Biochemist: The design is a 66-residue minibinder against a DUF91 domain-containing protein from Sphingomonadales.

The target sequence, possibly a single domain, is: MFEEPIWKRIPIRTRLLTYEKDLNRLLRAQLDKVEPGLVAIDNGREREVPSGRIDITARDRDGNFVVIELKVGPCPTGALEQVLGYSADLEDETGRLCRAVLVAASFSTRQRAAAKRAHDVHLVTYQVVPMKTSGQEQRLNSDPNSG

The starting binder is: QVFYLGVLFYKEDEEVDEELLEEYREEPEEVIEEVEEAEEEGRLVIYSLVPDPDDPGYYVWRIEIQ

Backbone model:
């Protein structure tokens, strides 16, 4: 039936990456895997600056600020401009060096090329991966009766 | 039946461990096939984002097929 919910037709791999709140939680929990020493300093809240709201404000190992912008799905046009504007505003506000990180499911060739010319911007992507926790019950089960 | 799937974030300009990514791709396909089969059979599938049982500082998708 054409009126079935759209999510039933979306591959599960894509469905798991649909909601910004879930992606935000996932990203915040693994900032140290993206870059060793990277720590969120915003208490889980967006930070207002003149050009908008920063999704995640972090600090790197050297004490520099890092502005992180998260996009659900393919990176839209204007996202690079947005994250660069945020980093500039935060530098003006704090007087400290600020880097930018733009996170999306994919980037166009043009976006990747532009990022190479931008000062202190990194592109980060994401994908679903298996977890080596599938045997947790069997490995954690010390019940003598189960053998 | 419970499965765990994660989301990996990585920098575009770094060399990616292609052997690791290849391994991950194969495993998610098997889970995806089982979940889709269960849904076609009308079984309930529950999706939740939970702390990683082996590494509680991190989160994973827990997929339960009832």
């Amino acid at each position: 039936m054409f009126e079935e919910p759209i999510w039933k037709r979306i591959p599960i791999r894509t469905r798991l990456l649909t909601y910004e709140k879930d992606l935000n939680r996932l990203l915040r929990a693994q900032l140290d895997k993206v870059e060793p020493g990277l720590v969120a300093i915003d208490n889980g809240r967006e930070r207002e600056v003149p050009s908008g709201r920063i999704d995640i404000t972090a600090r790197d190992r050297d004490g520099n600020f890092v502005v992180i912008e998260l996009k659900v799905g393919p990176c839209p046009t204007g996202a690079l401009e947005q994250v660069l504007g945020y980093s500039a505003d935060l530098e003006d506000e704090t007087g400290r060096l600020c880097r930018a990180v733009l996170v999306a499911a994919s980037f166009s060739t043009r976006q990747r090329a532009a990022a190479k010319r931008a000062h202190d911007v990194h592109l980060v992507t994401y994908q679903v991966v298996p977890m080596k926790t599938s045997g947790q019950e069997q490995r954690l089960n010390s019940d003598p009766n189960s053998g | 039946q419970v499965f765990y799937l994660g989301v990996l974030f990585y920098k575009e300009d770094e060399e990616v461990d292609e052997e690791l990514l290849e391994e991950y791709r194969e495993e998610p396909e098997e889970v995806i096939e089982e979940v889709e089969e269960a849904e076609e059979e009308g079984r309930l599938v529950i999706y939740s984002l939970v702390p990683d049982p082996d590494d509680p500082g991190y989160y994973v998708w827990r997929i339960e097929i009832q």

How does it sit?

Structural biologist: Its first strand pairs with the target strand running through T125, Q127 and V129, placing binder V7 and F9 against a mostly hydrophobic surface around target L26 and Y126. The binder's helix lies over target I12 and P130, while its other strands meet target L16, D22 and R25. Every structure and effect on binding here is computed, so treat each as a plausible estimate and not a measurement.

Biochemist: With that as the baseline, what does the first step, V7F + Y58F, do?

Structural biologist: The calculation disfavors it. Binder V7 originally touches target L17, L26 and Y126, and binder Y58 hydrogen-bonds to target D32. Phenylalanine may crowd the first site and lacks the hydroxyl for the second, but the variant cannot be placed reliably, so its new contacts are unknown.

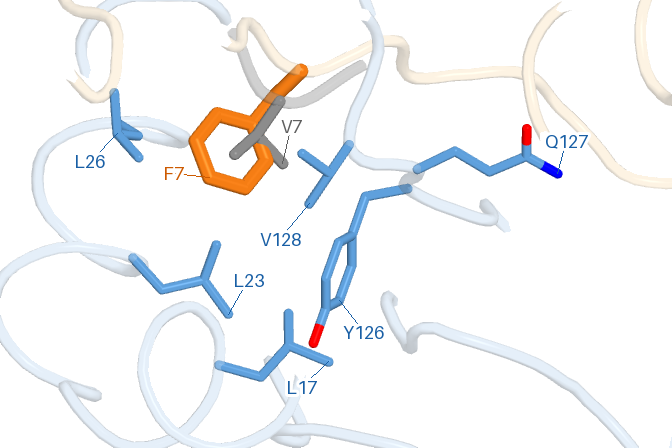
V7F near target L17, L26 and Y126, with the old side chain gray, the new one orange and target residues blue. In every panel, a dashed line is a polar contact in that particular model; the text follows the consensus of the predictions, so the two can differ.

Biochemist: What about Y4A + L5Y + E12N?

Structural biologist: That is strongly disfavored, again without a dependable pose. In the baseline, binder Y4 and L5 rest on target M131 and V128 at one end of the paired strand, and binder E12 makes a backbone hydrogen bond with target L123 at the other. Disturbing both ends may loosen the pairing, though no single substitution can be blamed.

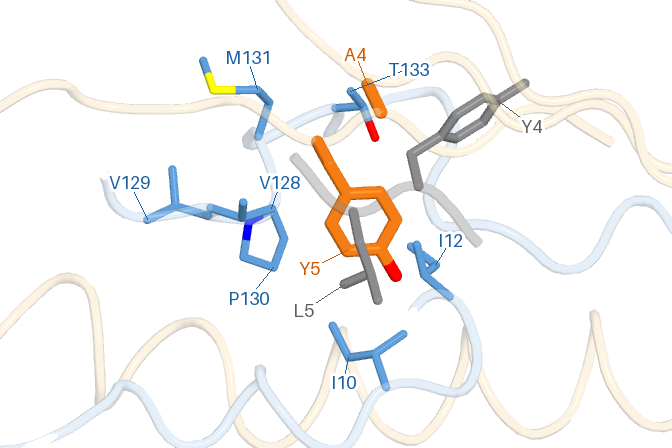
L5Y and Y4A near target V128, P130 and M131.

Biochemist: And V7A + L8I, in the middle of that strand?

Structural biologist: The pair is disfavored. Binder I8 preserves the backbone pairing with target Q127 and the contact with target V129. Alanine at position 7 keeps a backbone hydrogen bond to target Q30 but no longer reaches target L17, L26 or Y126. Losing that hydrophobic cover is a plausible cost.

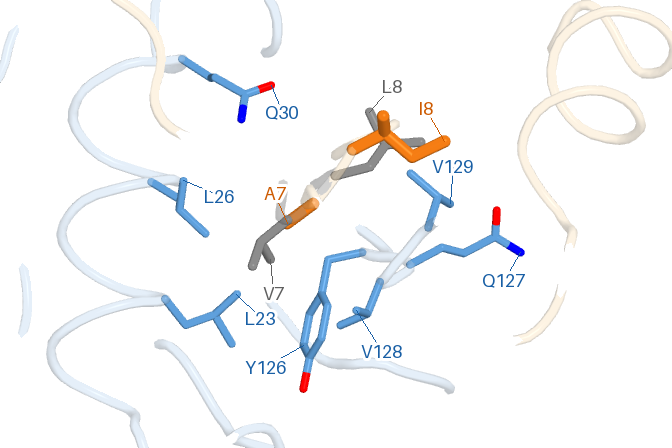
V7A and L8I beside target L26, Q30, Y126 and Q127.

Biochemist: How does P28L + W61Y fare?

Structural biologist: It is favored by the calculation and becomes the baseline. In the binder's helix, L28 touches target V128 and P130, where proline touched V129 and P130. On the third strand, Y61 gives up tryptophan's hydrogen bond to the backbone of target L16, but stays against target L16 and D22 and adds L26. Leucine may suit the helix and the smaller ring may fit more easily, but the pose shifts and their contributions cannot be separated.

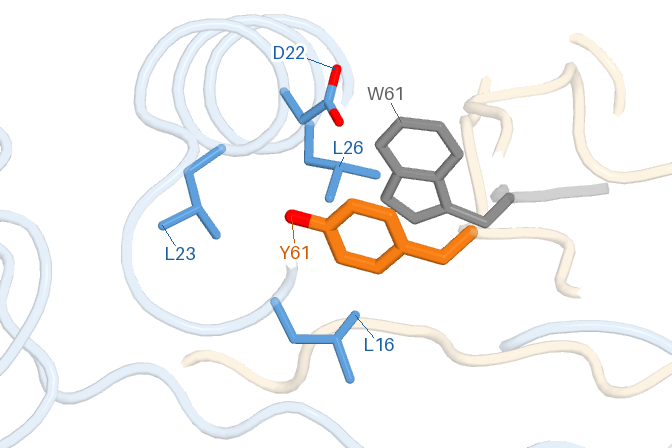
W61Y among target L16, D22, L23 and L26.

Biochemist: From there, what comes of Y24K + V35A + Y47V?

Structural biologist: This step is favored too, and all three carry forward. Binder K24 stays on target V129 but loses tyrosine's contacts with target L140. Binder A35 still touches target I12, and position 47 moves from target I12 and R15 to L16. As the binder resettles, its E39 forms a salt bridge with target R15. Less bulk may let the helix and sheet sit more comfortably.

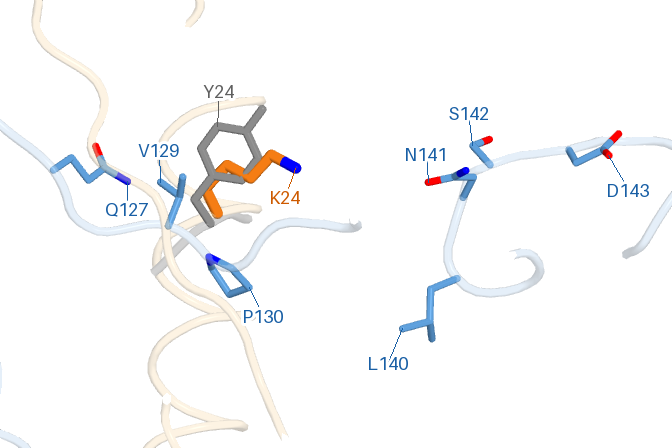
Y24K near target V129, P130 and L140.

Biochemist: What does K11R + I46T change?

Structural biologist: The calculation is essentially indifferent, so the baseline stays. Binder K11 only grazes target L123 and V124, whereas arginine forms a salt bridge with target E35. Position 46 has no lasting contact either way. An added charge pair need not improve predicted binding, perhaps because water competes for it.

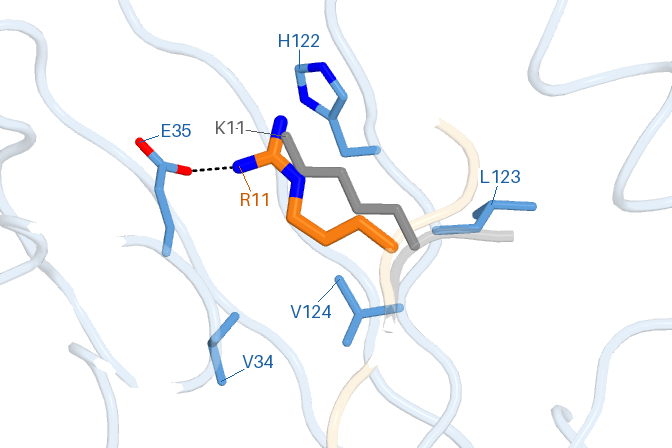
K11R near target E35, L123 and V124.

Biochemist: And D54L + Y58F + Y61W?

Structural biologist: That combination is disfavored. The restored tryptophan reaches beyond target L16 to D22, L23, L26 and V128, but binder F9 loses target L26. In the binder's loop, F58 loses target K33 and the hydrogen bond to target D32, while position 54 loses a marginal contact with target K132. The wider reach of tryptophan apparently fails to offset the other changes.

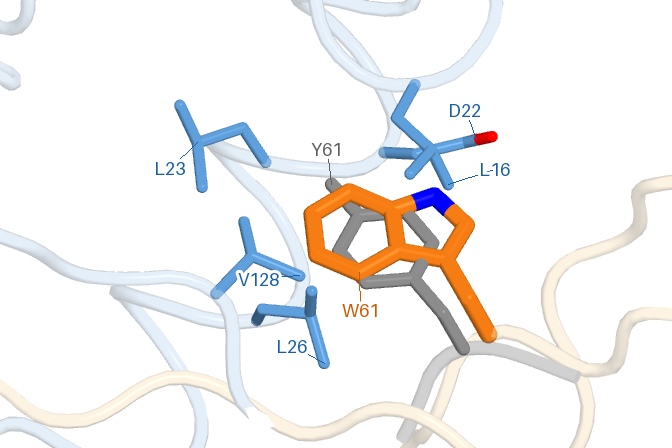
Y61W among target L16, D22, L23, L26 and V128.

Biochemist: What happens with F9V + E12R + V45A?

Structural biologist: The calculation disfavors it heavily. Binder F9 normally nestles among target L26, L27, V34, V103, V124 and Y126. Valine instead pairs with target Q127, and binder L5 replaces Y4 opposite target M131, so the strand has slipped register. Binder position 12 leaves target R112 and L123 for H122, and position 45 trades packing on target I12 for a backbone hydrogen bond to target R15. Removing the aromatic anchor and bringing positive charge toward target R112 could both encourage the slip.

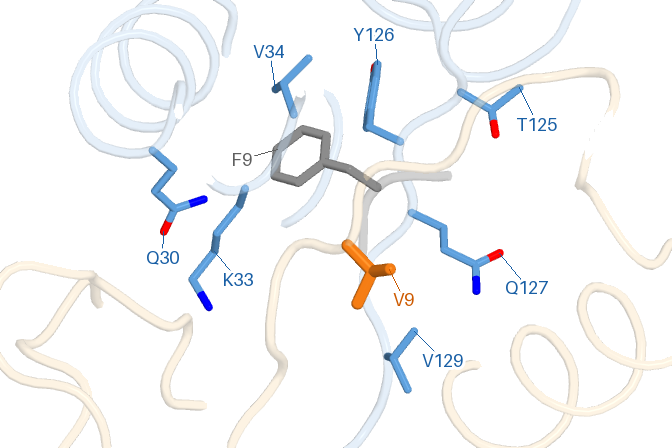
F9V near target V34, Y126, Q127 and V129.

Biochemist: How about K11R + G57P?

Structural biologist: It comes out about level and is not kept. Binder R11 again pairs with target E35 and now also hydrogen-bonds to target H122. Proline at 57 merely brushes target A29, as glycine does. Arginine's extra contacts again come with no clear predicted gain.

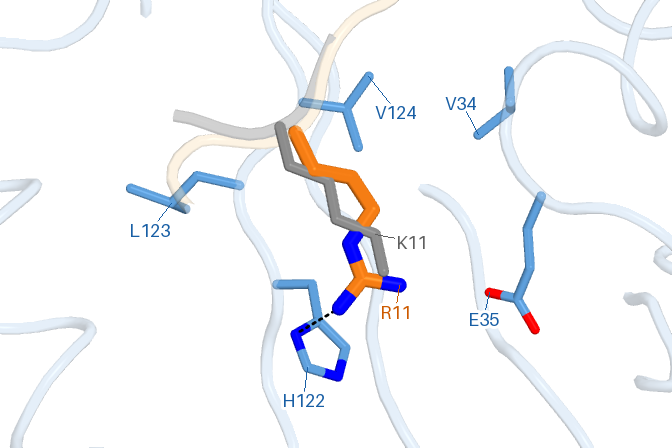
K11R beside target E35 and H122.

Biochemist: What is the result of V47T + L49Q + D54A?

Structural biologist: It is disfavored by the calculation. On the binder's second strand, V47 touches target L16, and L49 lies against target D22 and R25. Neither polar replacement holds a contact, nor does A54, and the pose shifts. This face seems to prefer nonpolar side chains; even charged target residues offer methylene groups to lean on.

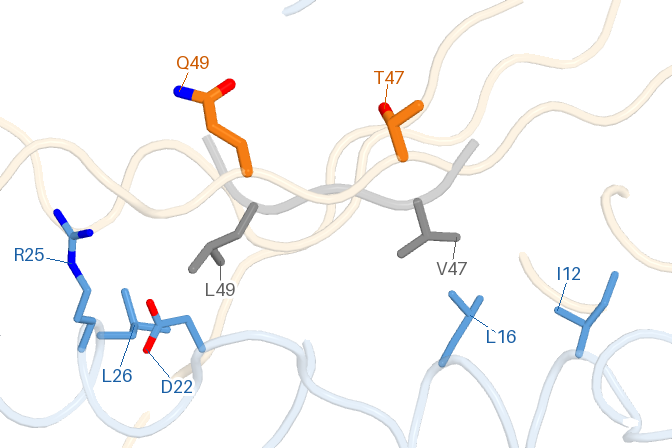
L49Q and V47T near target L16, D22 and R25.

Biochemist: And L49E + D52S + D54E?

Structural biologist: Also disfavored. Binder E49 finds a hydrogen bond with target Y19, but puts negative charge near target D22, where leucine simply packed. Positions 52 and 54 lose their faint contacts with target M131 and K132. Repulsion is a reasonable suspect, although the loop substitutions could contribute.

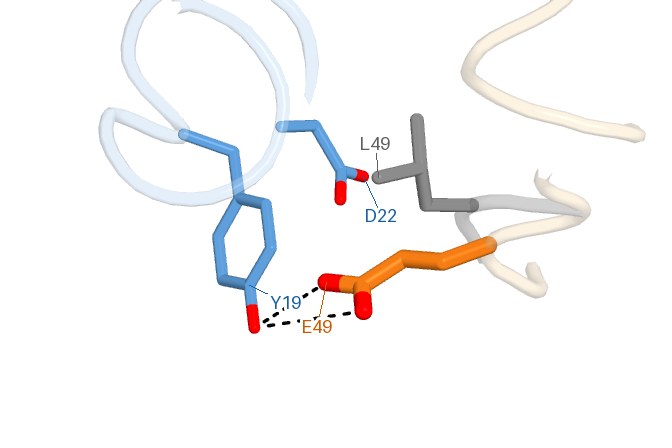
L49E near target Y19 and D22, with the old binder laid onto the new pose.

Biochemist: Where does E12D + E39Y + Y58T land?

Structural biologist: Roughly even with the baseline, which stands. Binder D12 keeps the backbone bond with target L123 and forms a salt bridge with target R112. Binder Y39 exchanges the salt bridge with target R15 for hydrogen bonds to the backbone of target K8 and R9. Binder T58 retains only target Q30. Gains and losses may cancel.

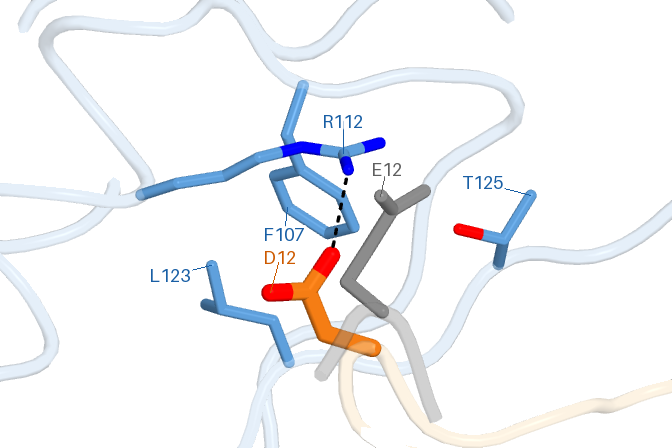
E12D near target F107, R112, L123 and T125.

Biochemist: What about K11R + D13G + S48R?

Structural biologist: The calculation favors it, making this the new baseline. Where lysine had only glancing contacts, binder R11 hydrogen-bonds to the backbone of target V34. Positions 13 and 48 make no steady contact before or after. Elsewhere, binder L49 gains target L26, and Y59 gains a backbone hydrogen bond to target Q30. Since the earlier K11R combinations are neutral, arginine alone cannot take the credit. Glycine might relax the loop, but the contacts leave the cause open.

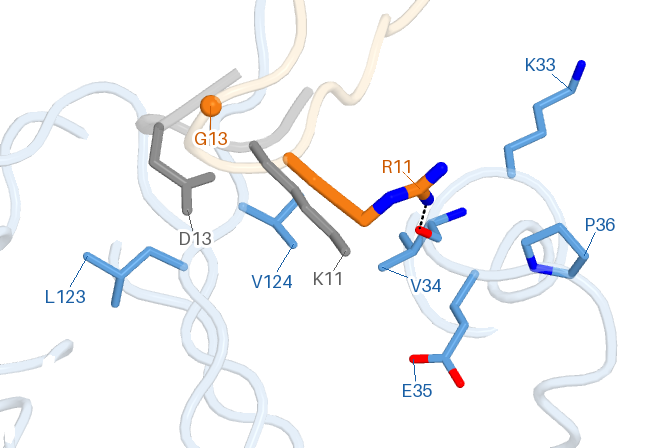
K11R and D13G near target V34, E35 and L123.

Biochemist: How does Y4L + L5E + K24R compare?

Structural biologist: It is strongly disfavored. Binder L4 maintains tyrosine's contacts with target M131. Binder L5, however, touches target L16, V128, V129 and P130, and glutamate keeps only P130. Binder R24 stays on target V129 but approaches the positive target K132. A carboxylate at a hydrophobic patch and nearby like charges are both plausible penalties.

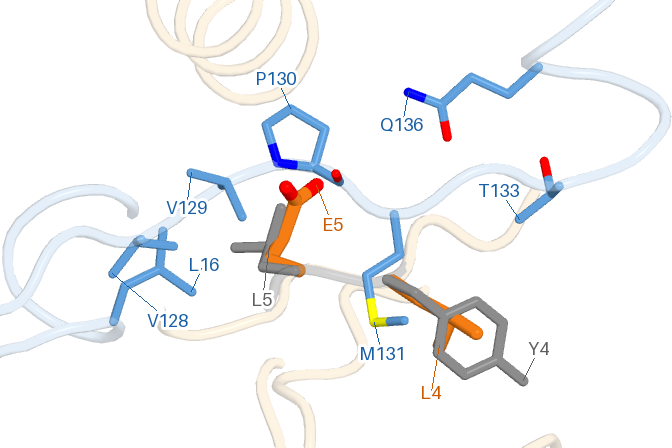
Y4L and L5E near target L16, V128, P130 and M131.

Biochemist: And L8Q + L28I + E36R?

Structural biologist: The calculation disfavors that by a wide margin. Binder Q8 keeps the pairing with target Q127, and I28 keeps target V128 and P130 while adding V129. Binder R36 scarcely reaches target I12, which glutamate lay against, and binder L5 loses target V129 and P130. Arginine may be unwelcome beside an arginine-bearing target helix, but these modest changes do not fully explain so large a drop.

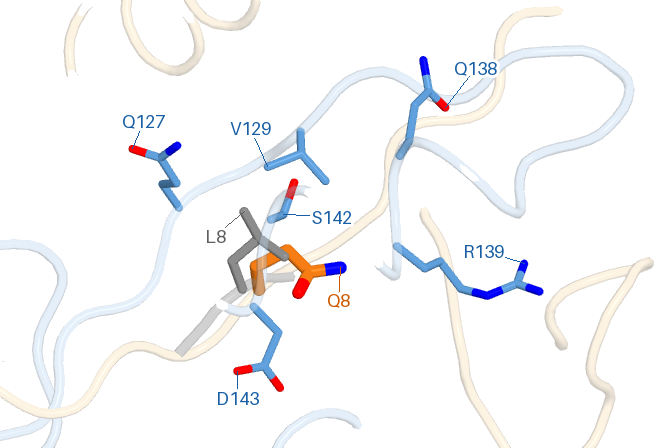
L8Q beside target Q127, V129 and S142.

Biochemist: What follows from E12K + E27M + L49Y?

Structural biologist: That step is sharply disfavored. Reversing the charge at binder position 12 removes the salt bridge with target R112 and the backbone bond with target L123, leaving lysine near target R99. Binder M27 still touches target P130, and Y49 keeps target D22 and L26, although binder Y58 loses target D32. The charge reversal is the likeliest cause, but it is not isolated.

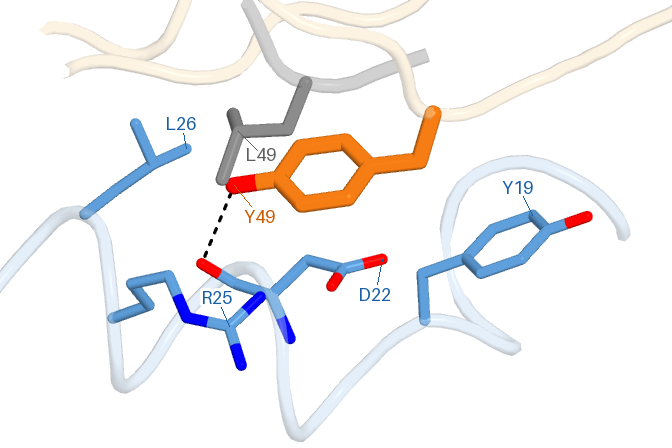
L49Y among target Y19, D22, R25 and L26.

Biochemist: And Y10R + R11K + A35I?

Structural biologist: It is neither favored nor disfavored, and the baseline holds. Binder R10 keeps the backbone pairing with target T125 but loses tyrosine's packing there. Binder K11 swaps the hydrogen bond to target V34 for a salt bridge with target E35, and I35 remains on target I12. The pose shifts, apparently accommodating all three.

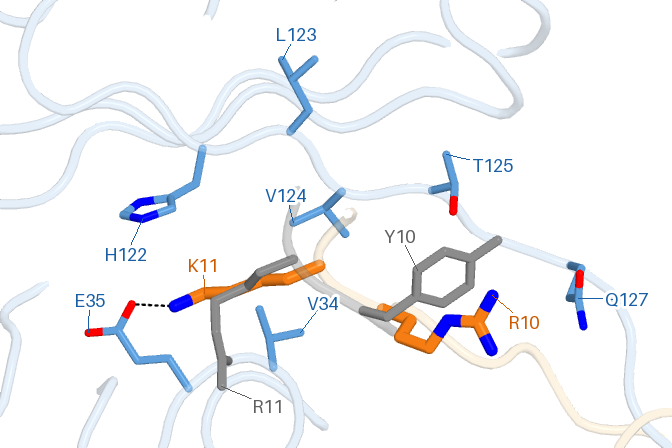
R11K and Y10R near target V34, E35 and T125.

Biochemist: Which design is best overall?

Structural biologist: The one carrying K11R + D13G + Y24K + P28L + V35A + Y47V + S48R + W61Y. The calculation favors it greatly over the start, and its interface is predicted with confidence.

Its sequence is: QVFYLGVLFYREGEEVDEELLEEKREELEEVIEEAEEAEEEGRLVIVRLVPDPDDPGYYVYRIEIQ

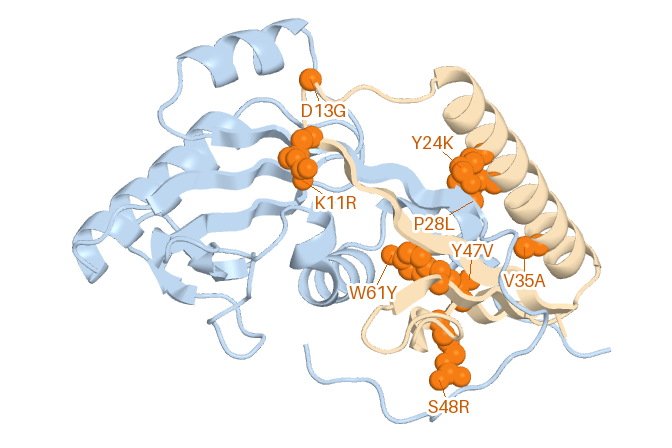
The whole final complex, with the target pale blue, the binder pale orange and side chains that differ from the start as orange spheres.

Biochemist: So what does this target want from a binder?

Structural biologist: The predictions favor a strand paired in register along target L123 to M131, with hydrophobic side chains holding it down. On the binder, that means leucine at 5, valine at 7 and phenylalanine at 9, the last reaching between the target's helix and sheet. An acidic residue at 12 suits target R112.

Around that strand, the favored binder has L28 against target V128 and P130, L49 against target D22, R25 and L26, and Y61 against target L16. Its E29 and E39 complement target R13 and R15, and its Y58 hydrogen-bonds to target D32. Binder positions 10, 11 and 35 appear more tolerant, and 39 and 58 can change in at least one combination.

The predictions argue against shrinking binder F9, making position 7 much larger or smaller, placing positive charge at 12 or possibly 36, and putting glutamate at 5 or glutamate or glutamine at 49. Because the substitutions come in groups, each of these preferences is an inference about modelled binding.